Designing a nanobody against the sulfur carrier protein ThiS

A phenylalanine on a loop stands out in this site on ThiS, a small sulfur carrier protein from a Pseudomonadota bacterium. Nearby lie a proline, an arginine in a helix, and nonpolar residues leading toward the C-terminus. All structures and binding outcomes here come from prediction, and none has been measured in an experiment.

Target sequence: MITVKVNDEAVEVRGNCSIADALILWGYRSVSIAVAINNEFVPRSTYGQHILLANDCVDIVTPVQGG

Starting nanobody: QVQLVESGGGSVQAGGSLRLSCAASGNTSRIFFYGWFRQAPGKEREGVAALDVDKGKQYYADSVKGRFTVSLDNAKNTVYLQMNSLKPEDTALYYCAAEVDIGSGSSSADEEDEYWGQGTQVTVSA

A model of the two together, with the target as the first chain:
Amino acid sequence: MITVKVNDEAVEVRGNCSIADALILWGYRSVSIAVAINNEFVPRSTYGQHILLANDCVDIVTPVQGG
Amino acid sequence: QVQLVESGGGSVQAGGSLRLSCAASGNTSRIFFYGWFRQAPGKEREGVAALDVDKGKQYYADSVKGRFTVSLDNAKNTVYLQMNSLKPEDTALYYCAAEVDIGSGSSSADEEDEYWGQGTQVTVSA
């Protein structure tokens, strides 16, 4: 298990966990999102290959509702 | 659909400046996040800067903080990357990307939620 921060909240995930796997576990599979890790924008095409590391700071950006 | 067209790339000596533009067209009202990426030969594509459209929060990779600035002219649907104090290691093909809110209910299964430009080359000479 490793610890990451998701929108400033500590969350534990297994070792060798991709962004794609984490988003499913965190319940984001049905919403539009953008991801930045350690202040770097992460392209959606790389989510399956990008492995989370201990102490990563993950920002999940969602669209504003009410459009 | 959304189209992104980058411009403003070129060659410059170290210490110089360039301003990249990324003009978005098509169904742009649903764009909620813009990003700039770069890819140098033999390296993985890396995020450089990004902007949350609605909240205005800016993201910068550590390697470019203090030198690069992302901004948006929402009326023109154009995002900019001002690159100052350029270094040879900034040499790369720079891509603009946009994240689109496609909704969950009535959208076609064929709608894309992420669009990319073709890239603009930046070359920084020592």
């Amino acid at each position: 298990m490793i610890t990451v921060k998701v929108n400033d909240e500590a969350v534990e995930v297994r070792g060798n966990c991709s962004i794609a796997d984490a988003l499913i576990l965190w319940g984001y599979r049905s919403v539009s999102i953008a991801v930045a890790i350690n202040n770097e924008f992460v392209p959606r095409s790389t989510y399956g290959q990008h492995i989370l590391l201990a102490n990563d700071c993950v920002d999940i950006v969602t669209p504003v509702q009410g459009g | 659909q959304v189209q992104l067209v980058e411009s403003g790339g070129g060659s410059v000596q170290a210490g110089g400046s360039l301003r990249l533009s990324c003009a978005a067209s098509g169904n742009t009202s649903r764009i909620f996040f813009y990003g700039w990426f770069r890819q140098a030969p033999g390296k993985e594509r890396e995020g450089v800067a990004a902007l949350d459209v609605d909240k205005g929060k800016q993201y910068y990779a550590d390697s470019v903080k203090g030198r690069f600035t992302v901004s948006l002219d929402n009326a023109k649907n154009t995002v900019y990357l001002q690159m100052n104090s350029l270094k040879p290691e900034d040499t790369a093909l720079y891509y603009c990307a946009a994240e689109v809110d496609i909704g969950s209910g009535s959208s076609s299964a064929d709608e894309e939620d992420e669009y990319w430009g073709q890239g603009t080359q930046v070359t920084v000479s020592a």

Numbering runs sequentially along each chain and follows no antibody scheme. Substitutions are always in the binder, and each variant is compared with the parent sequence, the best design up to that point.

At the start, the target's Phe41 is surrounded by binder residues Phe33, Phe37, Ala50, Ala97 and Glu99. Binder Phe32 covers target residues Ser32 to Ala34 and Val61 to Pro63, while acidic side chains of CDR3 meet the target's Arg44.

Variant 1. F32R, G35K, A50E and Y59F together are strongly disfavored by the calculation. No reliable pose emerges, so only the parent's contacts can guide us. Arginine replaces the CDR1 ring covering a largely nonpolar patch, and two more charges arrive beside the target's Phe41. Burying charge is probably costly, although no single substitution can be blamed.

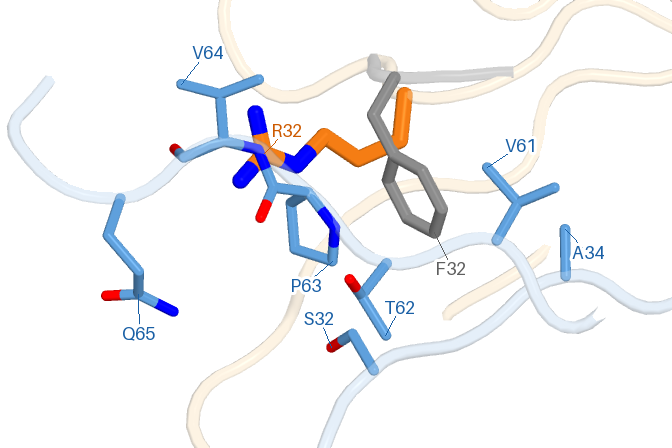
F32R on the parent's pose near target Ser32, Val61 and Pro63, with the old side chain gray, the new one orange and the target blue. Only one of the repeated predictions is pictured each time, with dashes for its possible hydrogen bonds; some don't hold up in repeat predictions, and the text doesn't count them.

Variant 2. With V100N and E114V in CDR3, predicted affinity is much lower. Binder Val100 only grazes the target's Ser32, but Glu114 rests against target Pro43 and Arg44 and hydrogen-bonds to the Arg44 backbone. A valine side chain cannot form such a bond, which may matter, though the variant's placement is too uncertain to tell.

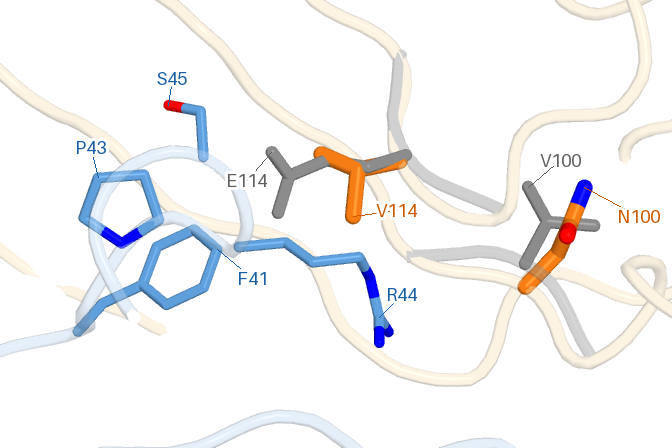
E114V and V100N on the parent's pose, with target Phe41, Pro43 and Arg44.

Variant 3. S104P is predicted to be harmless, with no real gain either. Neither serine nor proline at this CDR3 position makes lasting contact with the target. Binder Asp101 loses its hydrogen bond to the target's Ser32, which suggests that this bond contributes little. The parent sequence is kept.

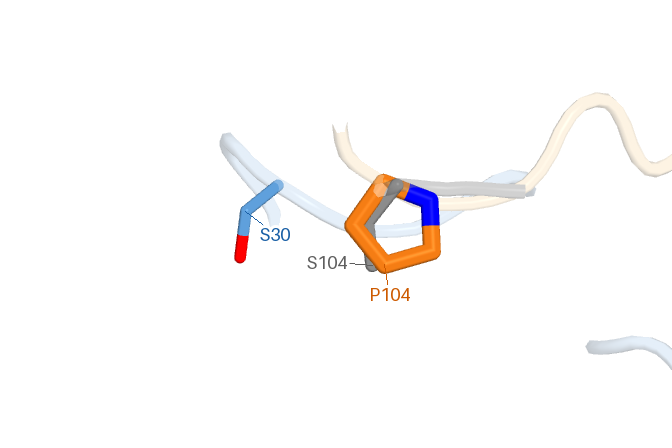
S104P, shown with target Ser30.

Variant 4. Pairing F32G with G35L in CDR1 makes the modelled interaction far weaker. Glycine removes the ring that spans the target's Ala34, Val61 and Pro63, while leucine adds bulk where the binder scarcely reaches target Phe41. Without a dependable pose, the two effects cannot be separated.

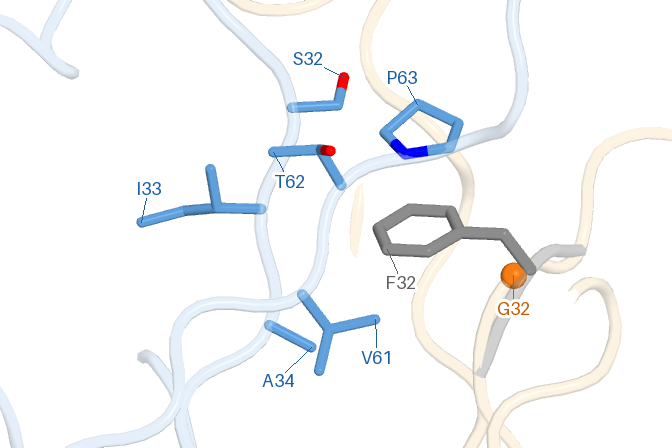
F32G on the parent's pose, facing target Ser32 to Ala34 and Val61 to Pro63.

Variant 5. For D54T, Y59K, V100R and E114Y, the predicted effect is strongly negative. In the parent's CDR2, Asp54 touches the target's Val64, and Tyr59 lies against target Ala36, Asn39 and Asp59. Lysine might seem a good partner for that aspartate, but it gives up a broad aromatic surface, and Glu114 is lost from CDR3 too. The complex is too poorly defined to show which matters.

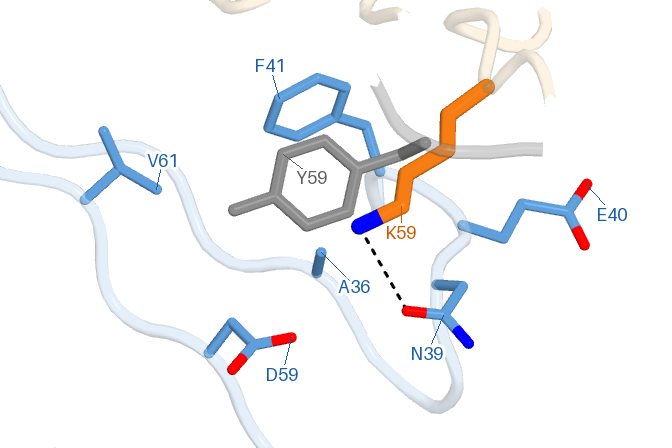
Y59K among target Ala36, Asn39, Phe41, Asp59 and Val61.

Variant 6. The combination F32L, D54R, A97V and E114A is predicted to be very harmful. Leucine offers less surface than the binder's Phe32, valine may crowd the target's Phe41, and alanine lacks the carboxylate that Glu114 holds near target Arg44. These are inferences from the parent, since the variant finds no convincing position.

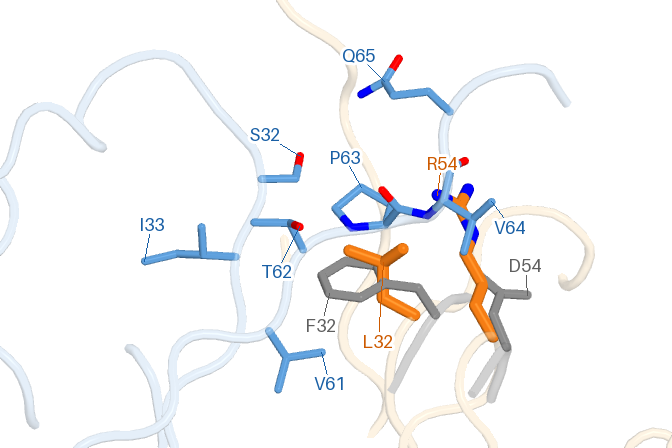
F32L and D54R on the parent's pose, near target Ser32, Val61, Pro63 and Val64.

Variant 7. F32L, A50L, D101K and D113G give a much lower predicted affinity. Again no trustworthy pose is available. Besides shrinking binder residue 32, the set enlarges a side chain already touching the target's Phe41, reverses a charge beside target Pro63, and removes Asp113's salt bridge to target Arg44. Any of these could contribute.

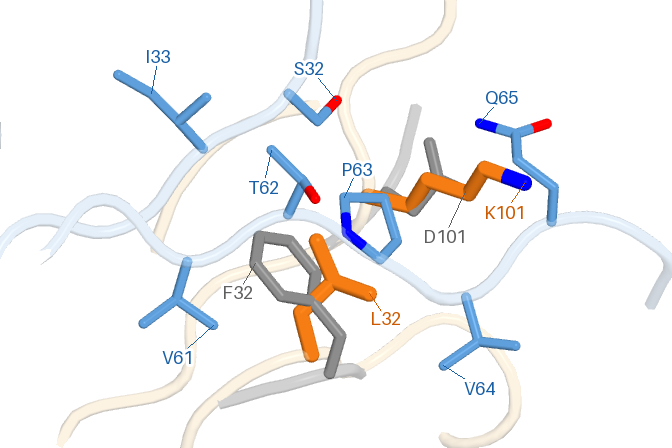
F32L and D101K on the parent's pose, near target Ser32, Thr62 and Pro63.

Variant 8. F32W, D101L, I102Y and D110A are favored by the calculation, and all four enter the parent sequence. Binder Trp32 covers the same target residues as phenylalanine, with a larger ring system. Leu101 gives up the hydrogen bond to target Ser32 but offers a nonpolar partner to target Pro63. Tyr102 keeps the backbone hydrogen bond to Ser32 and also reaches target Ser30, while Ala110 just brushes target Arg44.

CDR2 adjusts as well. Its Lys55 meets target Val64, Tyr59 moves from target Ala36 and Asn39 onto Phe41 and Val61, and Lys57 loses its salt bridge to target Asp59. Better nonpolar packing is a plausible explanation, but the credit belongs to the group.

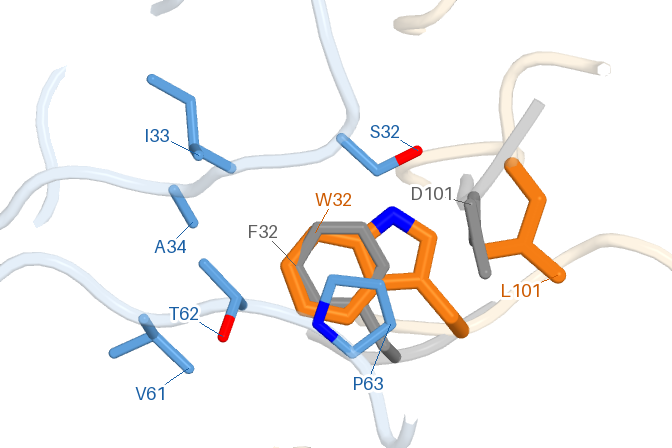
F32W and D101L against target Ser32 to Ala34 and Val61 to Pro63.

Variant 9. The modelled interaction becomes much weaker with E99Q and E114R. Both of these CDR3 glutamates lie against the target's Arg44 in the parent. Neutralizing one and reversing the other probably makes the binder inhospitable to that arginine, although no reliable pose confirms it.

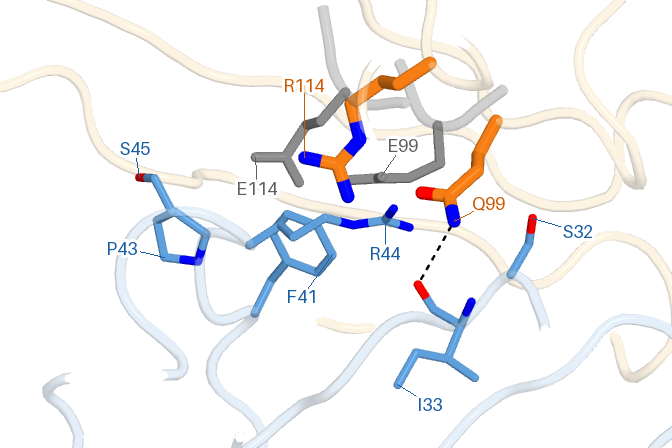
E114R and E99Q, with target Phe41, Pro43 and Arg44.

Variant 10. K55D with Y59M in CDR2 has a large negative predicted effect. In the parent, Lys55 donates a hydrogen bond to the backbone of target Thr62 and touches Val64, while Tyr59 covers target Phe41 and Val61. Aspartate cannot donate that bond, and methionine has no flat ring. Either loss might explain why the binder can no longer be placed with confidence.

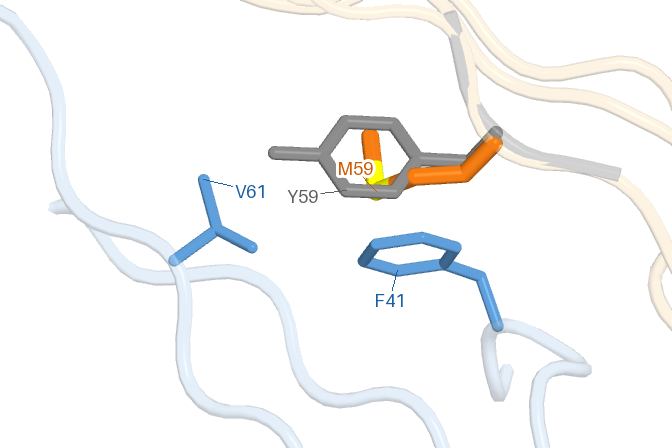
Y59M on the parent's pose, beside target Phe41 and Val61.

Variant 11. G35L alone raises predicted affinity and is carried forward. Glycine makes no lasting target contact in this parent, whereas leucine packs against the target's Phe41, apparently filling spare room beside the ring. Binder Tyr102 also gains packing against target Ser32. The same substitution appears in variant 4, which points to F32G as the likelier problem there, although the parent has since changed.

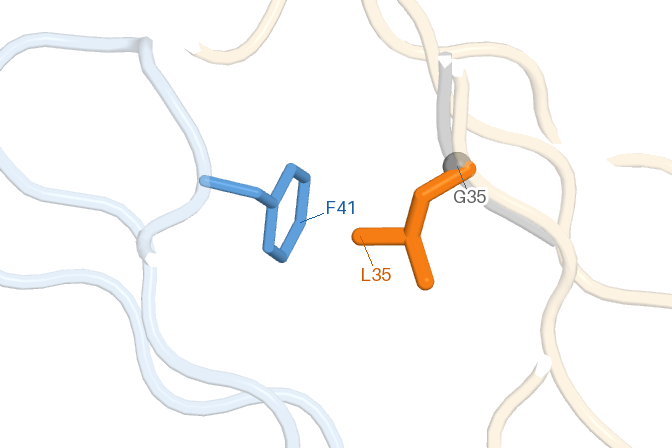
G35L next to target Phe41.

Variant 12. F33L and D52K are predicted to be helpful, and both join the parent sequence. In CDR1, Leu33 still touches the target's Phe41 but gives up phenylalanine's contacts with target Ala34 and Val61. In CDR2, an aspartate that hardly reaches Val61 becomes a lysine that hydrogen-bonds to the target's Thr62 backbone. A long donor suits a backbone carbonyl, and the smaller residue 33 may fit better alongside Leu35. Neither substitution is tested alone.

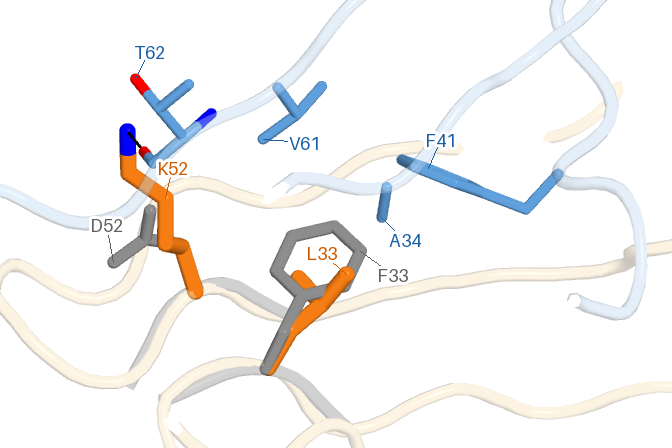
F33L and D52K, with target Ala34, Phe41, Val61 and Thr62.

Variant 13. The calculation heavily disfavors L35F with K52R. Binder Phe35 keeps contact with target Phe41 and adds Ala34, and Arg52 keeps the bond to target Thr62 and adds Pro63. Across the interface, however, binder Glu114 loses its packing against target Pro43. The larger side chains may disturb how the binder sits, but the contacts alone do not explain so large a drop.

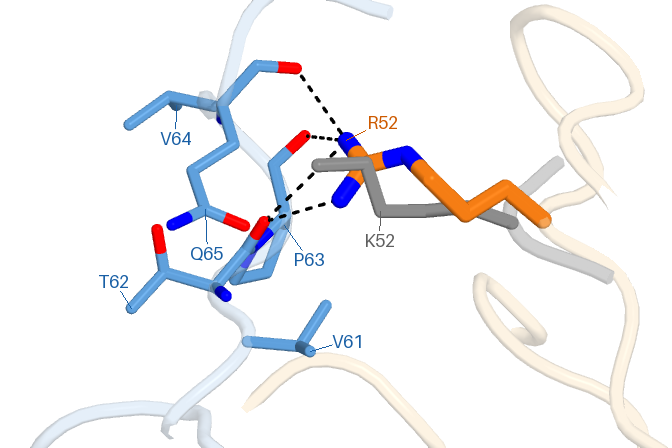
K52R beside target Val61, Thr62, Pro63 and Val64.

Variant 14. With W32L, K52N, A109F and E111D, predicted affinity falls steeply. Binder positions 109 and 111 have no regular target contact in the parent, so suspicion falls on the other two. Leucine covers less than tryptophan, and asparagine may be too short to reach the target's Thr62 backbone. No dependable pose is available to check this.

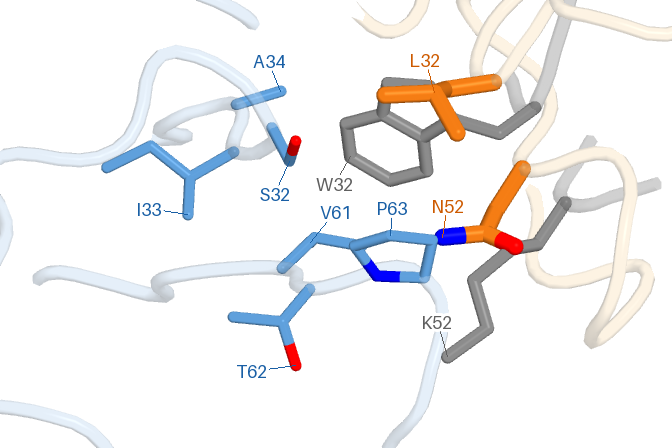
W32L and K52N, with target Ser32 to Ala34 and Val61 to Pro63.

Variant 15. D54N on its own is predicted to be very harmful. The binder's Asp54 only skims the target's Val64, and asparagine makes no lasting contact. Yet the pose shifts, separating binder Leu33 from target Phe41, binder Ala61 from target Glu40, and binder Glu114 from target Pro43. Direct contacts do not account for this. Perhaps the negative charge helps organize a CDR2 loop rich in lysines.

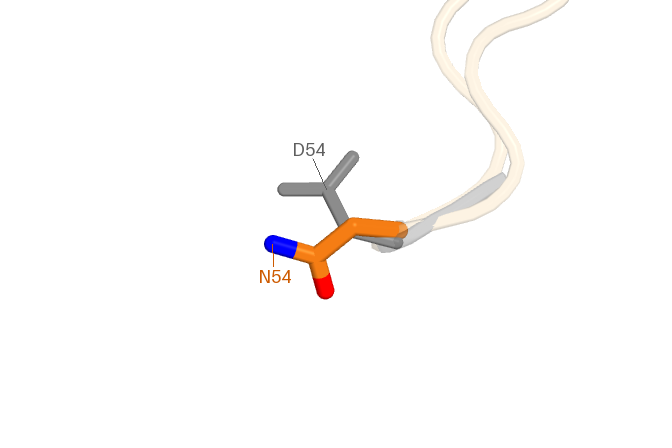
D54N with the parent binder laid onto the new pose, where no target residue is near enough to draw.

Variant 16. A50V makes the modelled interaction weaker. Valine at this CDR2 position touches the target's Phe41 just as alanine does, but binder Leu33 loses its contact with that ring. The two extra methyl groups probably crowd a pocket that is already well filled.

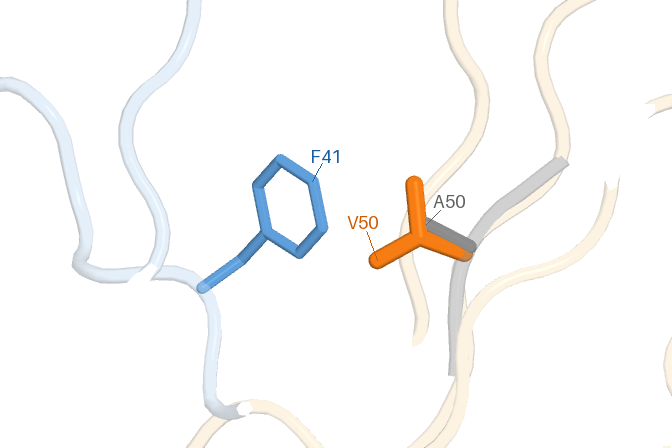
A50V beside target Phe41.

The best design overall is variant 12, carrying F32W, F33L, G35L, D52K, D101L, I102Y and D110A. Its predicted affinity is far higher than that of the starting nanobody, and its interface is modelled with confidence.

Final sequence: QVQLVESGGGSVQAGGSLRLSCAASGNTSRIWLYLWFRQAPGKEREGVAALKVDKGKQYYADSVKGRFTVSLDNAKNTVYLQMNSLKPEDTALYYCAAEVLYGSGSSSAAEEDEYWGQGTQVTVSA

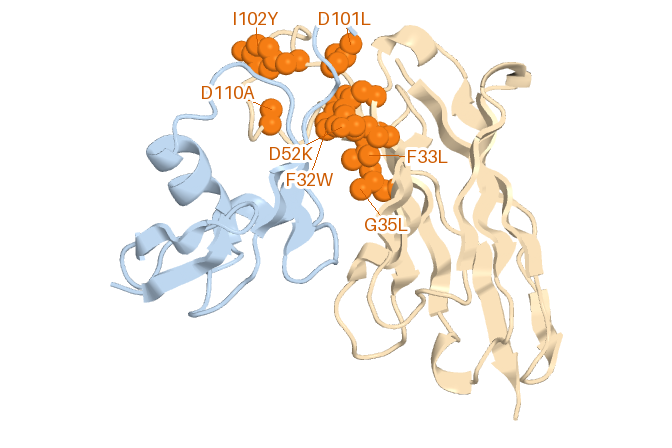
The whole final complex, with the target pale blue, the binder pale orange and the changed side chains as orange spheres.

The predictions favor a snug nonpolar pocket around the target's Phe41, built from binder Leu33, Leu35, Phe37, Ala50 and Tyr59. Size matters here: leucine improves on glycine at position 35, while alanine is preferred to valine at 50. The target patch spanning Ser32 to Ala34 and Val61 to Pro63 appears to want a large aromatic residue at binder position 32, flanked in the best design by Leu101 and Tyr102. Every variant without a ring at 32 is disfavored, though each carries other substitutions too.

At the edges, the favored design supplies a lysine at position 52 to bond with the target's Thr62 backbone. It meets target Arg44 with a salt bridge from Glu99 and hydrogen bonds to the backbone from Glu114 and Ala110, while Trp116 rests on target Pro43. Binder Asp62 hydrogen-bonds to target Asn39, and the closeness of binder Glu46 to target Glu40 is a possible repulsion that remains untested. The calculations argue against adding charge or excess bulk around the target's Phe41, removing the binder's glutamates beside Arg44, and neutralizing the binder's Asp54, however little it seems to touch.